# Shaping a minibinder against methyl-accepting chemotaxis protein 4

The target, methyl-accepting chemotaxis protein 4 from Candidatus Accumulibacter: MYYLRKMALFLISQLLFMGLAFAQTHGTAAEAKALAEKAVAYVKSAGADKAFEEFSNRDPKWVDKDLYVFAVKTDGIVLAHGGNKALVGKSLIDMKDANGKLFIKEMSDLAKAKGNGWVDYLFTNPQTKKTEPKSSFVIAIPGSDGFLGVGIYK

The starting minibinder, 92 residues long: SREKVEKDFDKVITQLYLQFPDFAPELLEEAEEAFHHHIHHHDYRLLEPFVRKLQKLLEKLMKVGVSPEEMQRILAKMFVEFEKMLEVIERN

Structure prediction before any mutation:
Amino acid sequence: MYYLRKMALFLISQLLFMGLAFAQTHGTAAEAKALAEKAVAYVKSAGADKAFEEFSNRDPKWVDKDLYVFAVKTDGIVLAHGGNKALVGKSLIDMKDANGKLFIKEMSDLAKAKGNGWVDYLFTNPQTKKTEPKSSFVIAIPGSDGFLGVGIYK
Amino acid sequence: SREKVEKDFDKVITQLYLQFPDFAPELLEEAEEAFHHHIHHHDYRLLEPFVRKLQKLLEKLMKVGVSPEEMQRILAKMFVEFEKMLEVIERN
């Protein structure tokens, strides 16, 4: 009688633990959008230099699961990159994904035309090391010639 | 042209930083410095075949999706070949 109760409690704890582990491995679209909106507000309140430094250095405020912030000028020059800070100062305007899509140019065009939105492309997933479908929520940075974004793997 | 070959190399290296952030960043930095030095001090046409080979290899790696260990071996072999090419260029 008592070992059946212990067995049931053990099985319930294993199911909760498994569910929590899955939730912690990948960011959601809602989480990426929320992080991007928080990042834009922070650029406004703390100033661009401080915010971009924090994004590139992966300050704990700006990373969650596999989420990070990147910022790019409309001409494709990287202002900040939480995926690889060695990219800062390099031009991405001509970068193509595996299907030939100019995904940074699309992000720049979308931010200029609509202020914000989602862009789909192919990108290497740092967890799997494979090229996978990715989508980034991008937002124009008010009062600046640039945008920032946060991506999710689909 | 020299400007096109240099620009194409810069795009390939930027793509490596972007798509494969864990691949040997010190090696990429050294390769950049060496390439930019040699392309301005020697006939750029001696460097162009390497740039074209690296472009084709990167396109294939992005589409096929190789293991991280295999990617590291492939790219490391390309940069060893690059070093050997630079030695030949400096002797001539």

The site centered on a hydrophobic patch formed by the target's Leu87, Leu92, Met95 and Phe123, with polar Asn84, Lys90, Asp94, Thr124 and Lys129 around it. The binder laid its first helix across this patch, while Glu32 on its second helix made a salt bridge with target Lys90.

Each candidate carried one or two substitutions and was compared with the parent sequence, meaning the best design up to that point. All structures and outcomes here are computed predictions, untested by experiment.

## The first helix and the hydrophobic patch

The first candidate was K11R+L18R. Binder Lys11 had rested against target Asp94 and Met95, forming a salt bridge with the aspartate, and binder Leu18 had nestled among target Leu87, Leu92, Met95 and Phe123. In simulations of the complex, the variant was predicted to bind less favorably than the parent sequence and was dropped. It could not be placed reliably on the target. Putting a charge into the hydrophobic patch was the likelier problem, though neither substitution was tested alone.

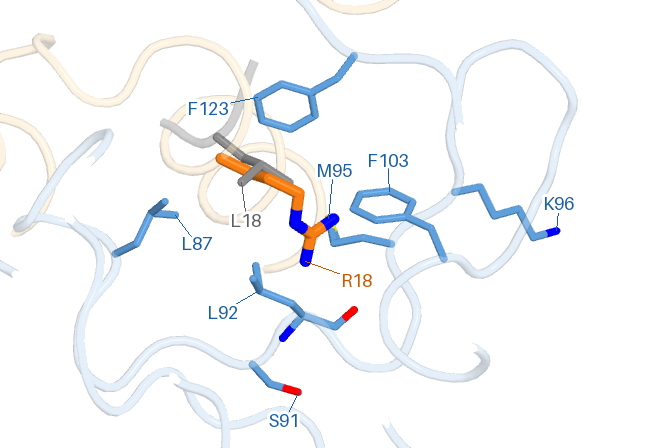
L18R laid onto the parent's pose near target Leu87, Leu92, Met95 and Phe123, with the old side chain gray, the new one orange and target residues blue. These views use one predicted model apiece and draw its polar contacts as dashes; the description keeps to bonds found in a majority of the models.

T14I+Q19V replaced binder Thr14, which touched target Lys90 and Met95, and Gln19, which leaned on target Phe123 and hydrogen-bonded to Thr124. The binder was predicted to hold on more tightly, and this became the parent sequence. Ile14 kept the threonine's partners, and Val19 packed against target Phe123 and Thr124.

The pose shifted, costing salt bridges to target Asp94 and Lys129 and a hydrogen bond to the Lys96 backbone. In exchange, binder Met71, Phe79 and Glu83 reached target Lys129, Phe10 and Lys6, respectively. Branched hydrophobic side chains probably suited the patch, but the credit belongs to the pair.

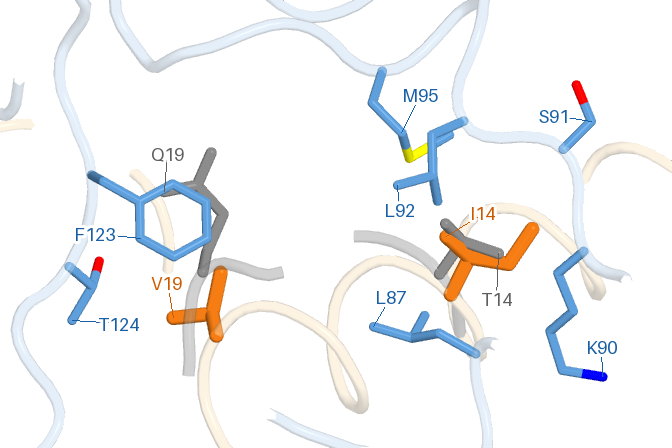
T14I+Q19V, with the old binder laid onto the new pose, near target Lys90, Met95, Phe123 and Thr124.

## Around target Thr124, Lys129 and Asn84

F20E+K63I changed two binder loop residues: Phe20, which lay against target Thr124, and Lys63, which grazed target Thr131. The predicted interface was worse than that of the parent sequence. Glu20 only brushed target Thr124 and Lys129, Ile63 found no lasting partner, and the binder shifted, losing contacts with target Phe123, Lys129 and Phe10. Removing the aromatic ring may have taken away a support for the loop.

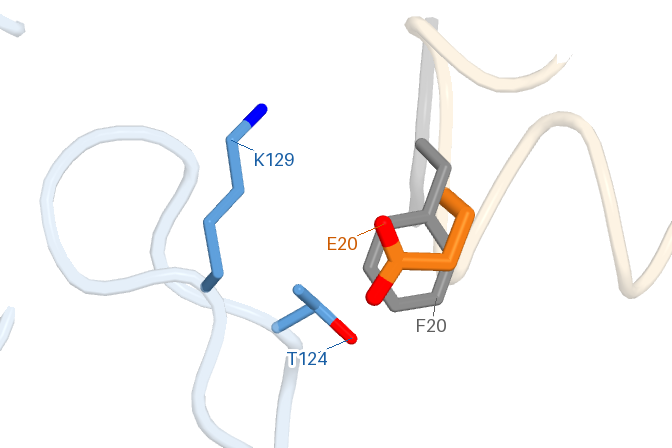
F20E beside target Thr124 and Lys129.

M71R altered a fourth-helix methionine that touched target Thr124, Lys129 and Lys130. Predicted binding moved neither up nor down, so the parent sequence stayed. Arg71 kept only Lys129, and binder Lys11, Val19 and Pro68 lost packing contacts. These losses did not explain the even result.

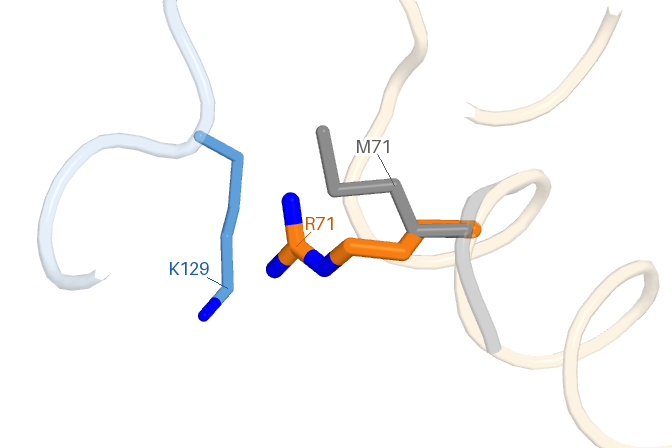
M71R near target Lys129, with the old binder laid onto the new pose.

Y17F removed the hydroxyl from binder Tyr17, which sat against target Ala86, Leu87 and Lys90 and hydrogen-bonded through its backbone to Asn84. The variant was computed to bind far less favorably than the parent sequence, with no dependable pose. Phenylalanine could still make the backbone bond, so the loss suggested that a polar tip mattered here.

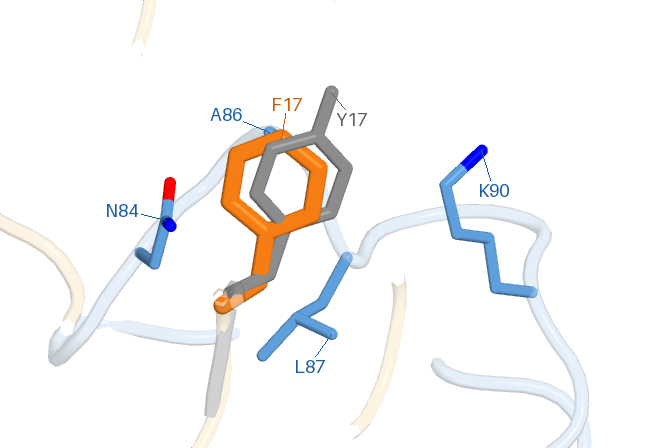
Y17F laid onto the parent's pose, with target Asn84, Ala86, Leu87 and Lys90.

F20Y added a hydroxyl to binder Phe20, the neighbor of target Thr124. Afterward, the binder was expected to hold on far more loosely than the parent sequence, and its position was uncertain. With glutamate also unhelpful, this spot may have preferred a nonpolar side chain, though no contacts were available to show why.

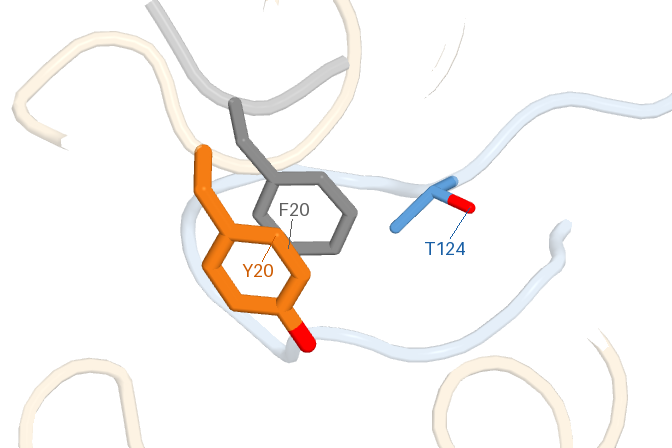
F20Y next to target Thr124.

## The fourth helix and the central site

E87R reversed the charge of binder Glu87, which had no consistent contact with the target. The computed interface came out worse than the parent's. Arg87 skimmed target Leu4, and the pose moved: the fourth helix picked up target Leu4, Leu11 and Leu15 but gave up Phe79's packing on target Phe10 and Glu83's salt bridge to target Lys6. The new contacts apparently did not repay the lost ones.

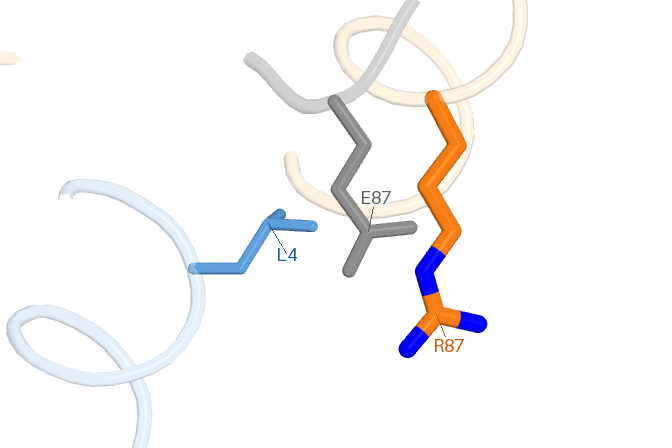
E87R near target Leu4, with the old binder laid onto the new pose.

I14E+L18I changed the first helix, where Ile14 met target Lys90 and Met95, and Leu18 met target Leu87 and Phe123. Modelled binding fell steeply relative to the parent sequence, and no trustworthy pose emerged. Glutamate could in principle pair with Lys90, but burying its charge by Met95 may have been costly. Isoleucine's different branching could also have spoiled the fit at position 18.

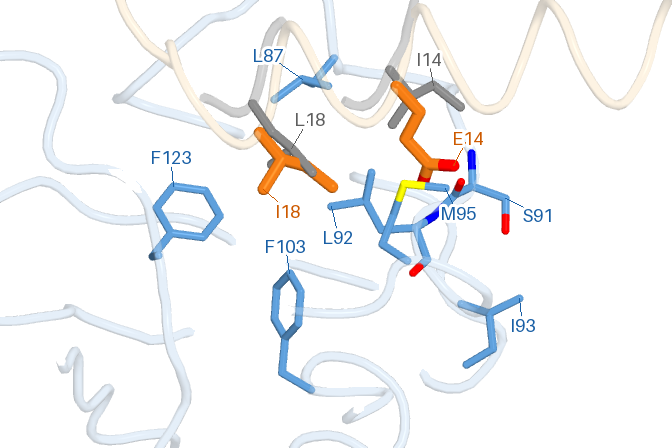
I14E+L18I laid onto the parent's pose, among target Leu87, Leu92, Met95 and Phe123.

E87L put a hydrophobic side chain in place of binder Glu87, still without a steady target partner. In simulations, this variant was predicted to bind much less favorably than the parent sequence and could not be positioned with confidence. Direct contacts offered no explanation, although both substitutions tried here had removed a negative charge.

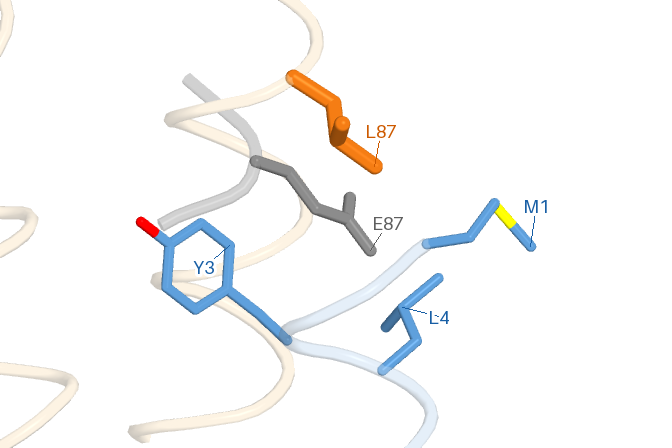
E87L with target Met1, Tyr3 and Leu4.

## The binder's loops and the polar rim

P21Y replaced the proline just after the binder's first helix, which rested on target Asn84. The predicted hold was far looser than that of the parent sequence, leaving no reliable pose to inspect. Proline restricts the backbone, so a bulky, more flexible tyrosine may have unsettled the turn.

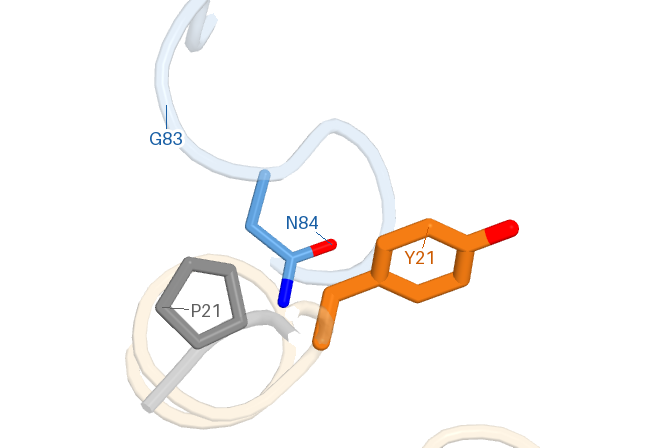
P21Y laid onto the parent's pose, beside target Gly83 and Asn84.

V64P changed another binder loop, where Val64 made only glancing contact with target Ala98, Leu122 and Thr131. The predicted interface was better than that of the parent sequence, and the substitution was carried forward. Pro64 settled against target Ala98, while binder Lys11 lost its contact with target Met95. A stiffer loop plausibly helped seat this edge of the binder.

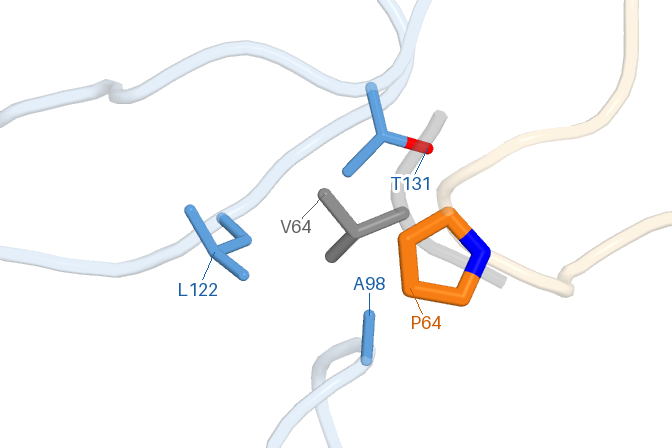
V64P with target Ala98, Leu122 and Thr131.

Y17Q swapped the binder ring lying against target Ala86, Leu87 and Lys90 for a slimmer amide. Modelled binding moved upward, making this the new parent sequence. Gln17 retained the backbone bond to target Asn84 and the packing on Leu87, and now hydrogen-bonded to Lys90. Elsewhere, binder Glu30 formed a salt bridge with target Lys6, and binder Phe79 and Glu83 packed against that same lysine. Taken with Y17F, this suggested that hydrogen-bonding ability mattered more than a ring at position 17.

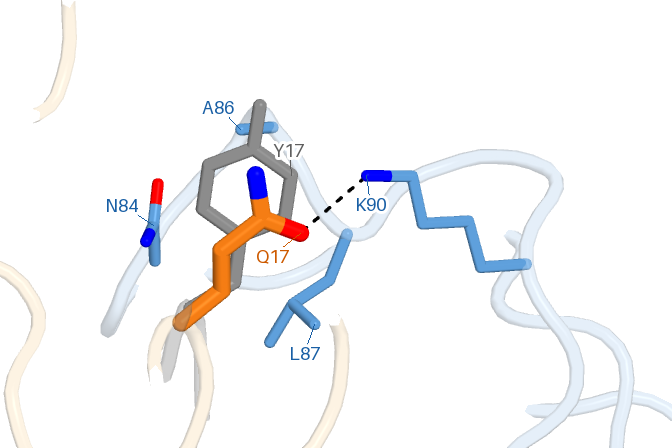
Y17Q among target Asn84, Ala86, Leu87 and Lys90.

## The target's N-terminal helix

F23Y added a hydroxyl to binder Phe23, which lay against target Phe10. In the simulated complex, the variant was predicted to bind about as favorably as the parent sequence and was not kept. Tyr23 touched the same phenylalanine, so the shared ring probably did the work.

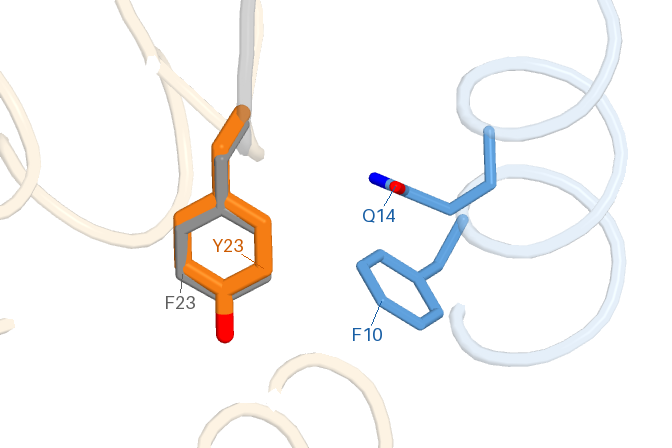
F23Y near target Phe10 and Gln14.

A76R+E87R replaced binder Ala76, in contact with target Phe10, and Glu87, which by now packed against and hydrogen-bonded to target Tyr3. The binder was predicted to hold on about as tightly as before, and the parent sequence stood. Neither arginine engaged the target steadily, and binder Glu83 stopped packing on target Lys6. The contacts did not explain why E87R was tolerated this time; both the parent and the accompanying substitution were new.

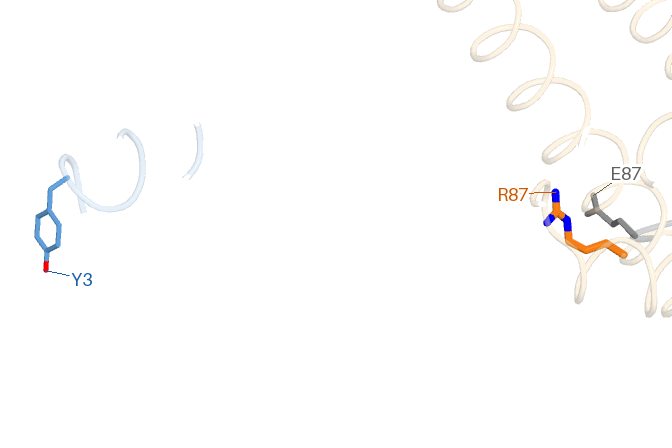
E87R beside target Tyr3.

## Between target Lys90 and Lys129

I14L moved the branch point of the binder side chain touching target Lys90 and Met95. The computed interface was worse than that of the parent sequence. Leu14 kept both partners and added target Leu92, but the pose shifted, separating binder Phe23 from target Phe10 and binder Glu30 and Phe79 from target Lys6. A local gain seemed to come at a greater cost across the interface.

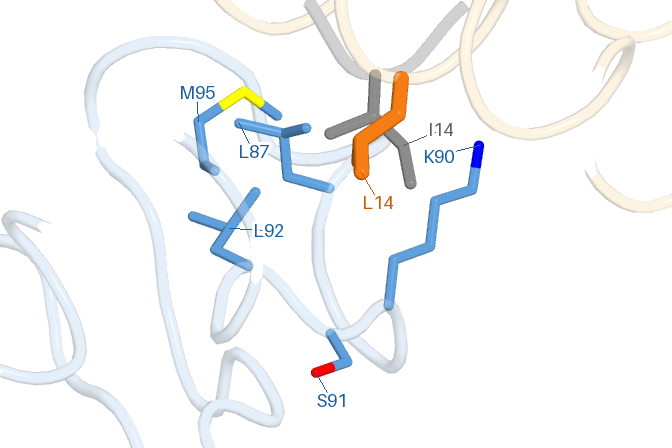
I14L with target Leu87, Lys90, Leu92 and Met95.

M71Y introduced a ring where binder Met71 leaned on target Lys129. Predicted binding moved downward from that of the parent sequence. Tyr71 touched the same lysine, so the contacts left the decline unexplained. Since arginine had been tolerated, a flexible chain may have fitted better than a rigid ring.

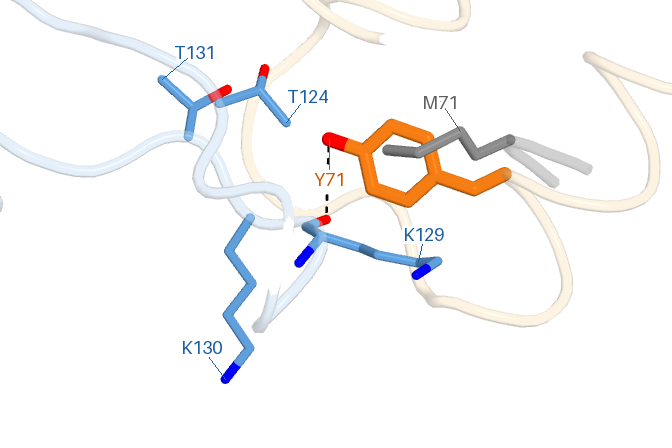
M71Y near target Thr124, Lys129, Lys130 and Thr131.

P21H+D22W changed binder Pro21, against target Asn84, and Asp22, which just reached target Phe17. In simulations, the variant was predicted to bind less favorably than the parent sequence. His21 still met Asn84, and Trp22 lay against target Pro126 and Lys129. Elsewhere the binder gained contacts with target Leu92 and Gln14 but lost ones with Thr124 and Tyr3. Losing proline may again have hurt, though its effect could not be separated from the tryptophan's.

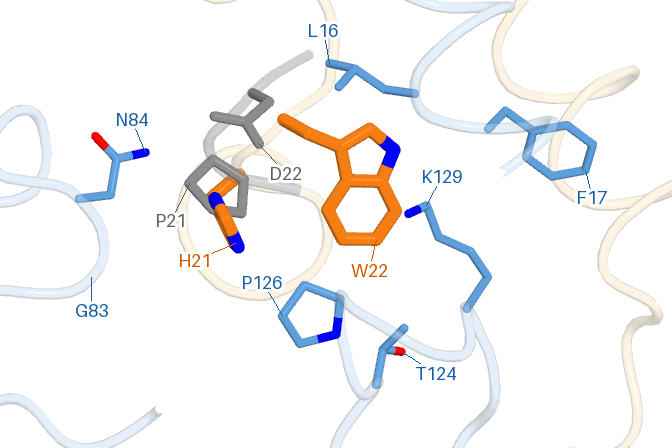
P21H+D22W with target Phe17, Asn84, Pro126 and Lys129.

I14F placed an aromatic ring where binder Ile14 met target Lys90 and Met95. The binder was expected to hold on far more loosely than the parent sequence, and no convincing pose was found. Alongside I14L, this suggested that shape mattered here as well as hydrophobicity.

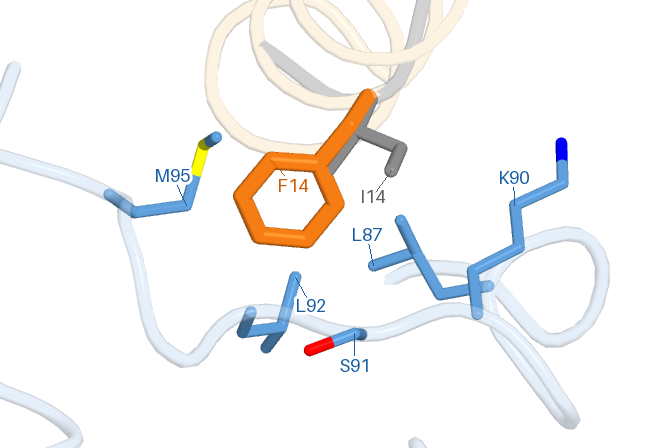
I14F laid onto the parent's pose, near target Leu87, Lys90, Leu92 and Met95.

## The whole interface

The best design carried T14I+Y17Q+Q19V+V64P. Its predicted binding was far better than that of the starting design, and its interface was modelled with confidence.

The final sequence: SREKVEKDFDKVIIQLQLVFPDFAPELLEEAEEAFHHHIHHHDYRLLEPFVRKLQKLLEKLMKPGVSPEEMQRILAKMFVEFEKMLEVIERN

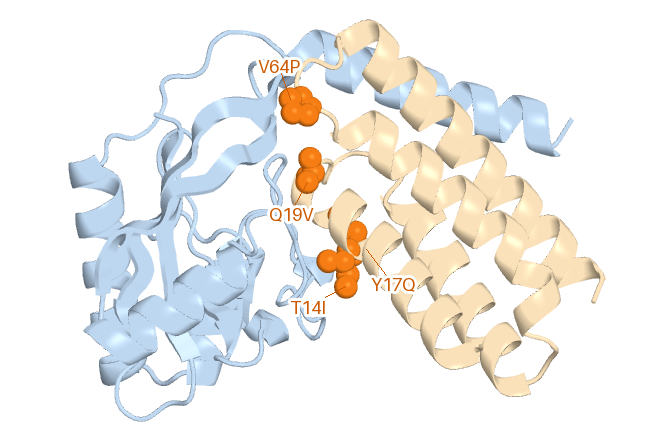
The final complex, with the target pale blue, the binder pale orange and side chains that differ from the start as orange spheres.

The predictions favor a first helix that presents compact hydrophobic side chains: Ile14 against target Lys90 and Met95, Leu18 against target Leu87 and Phe123, and Val19 against target Phe123 and Thr124. The evidence for positions 18 and 19 came only from paired substitutions. At binder position 17, they favor a polar tip, especially a glutamine that can hydrogen-bond to target Lys90.

Around that core, the preferred binder has Phe20, prolines at 21 and 64, and a flexible chain at 71 beside target Lys129. It meets target Phe10 with aromatic rings at 23 and 79, pairs Glu30 and Glu83 with target Lys6 and Glu32 with target Lys90, and offers Glu87 to target Tyr3.

The predictions argue against charges in the hydrophobic core, leucine or phenylalanine at 14, phenylalanine at 17, polar groups at 20, tyrosine at 71 and replacing Pro21, and they make changing Glu87 look risky. They also favor keeping the central patch and the target's N-terminal helix engaged together over adding a contact at any single position.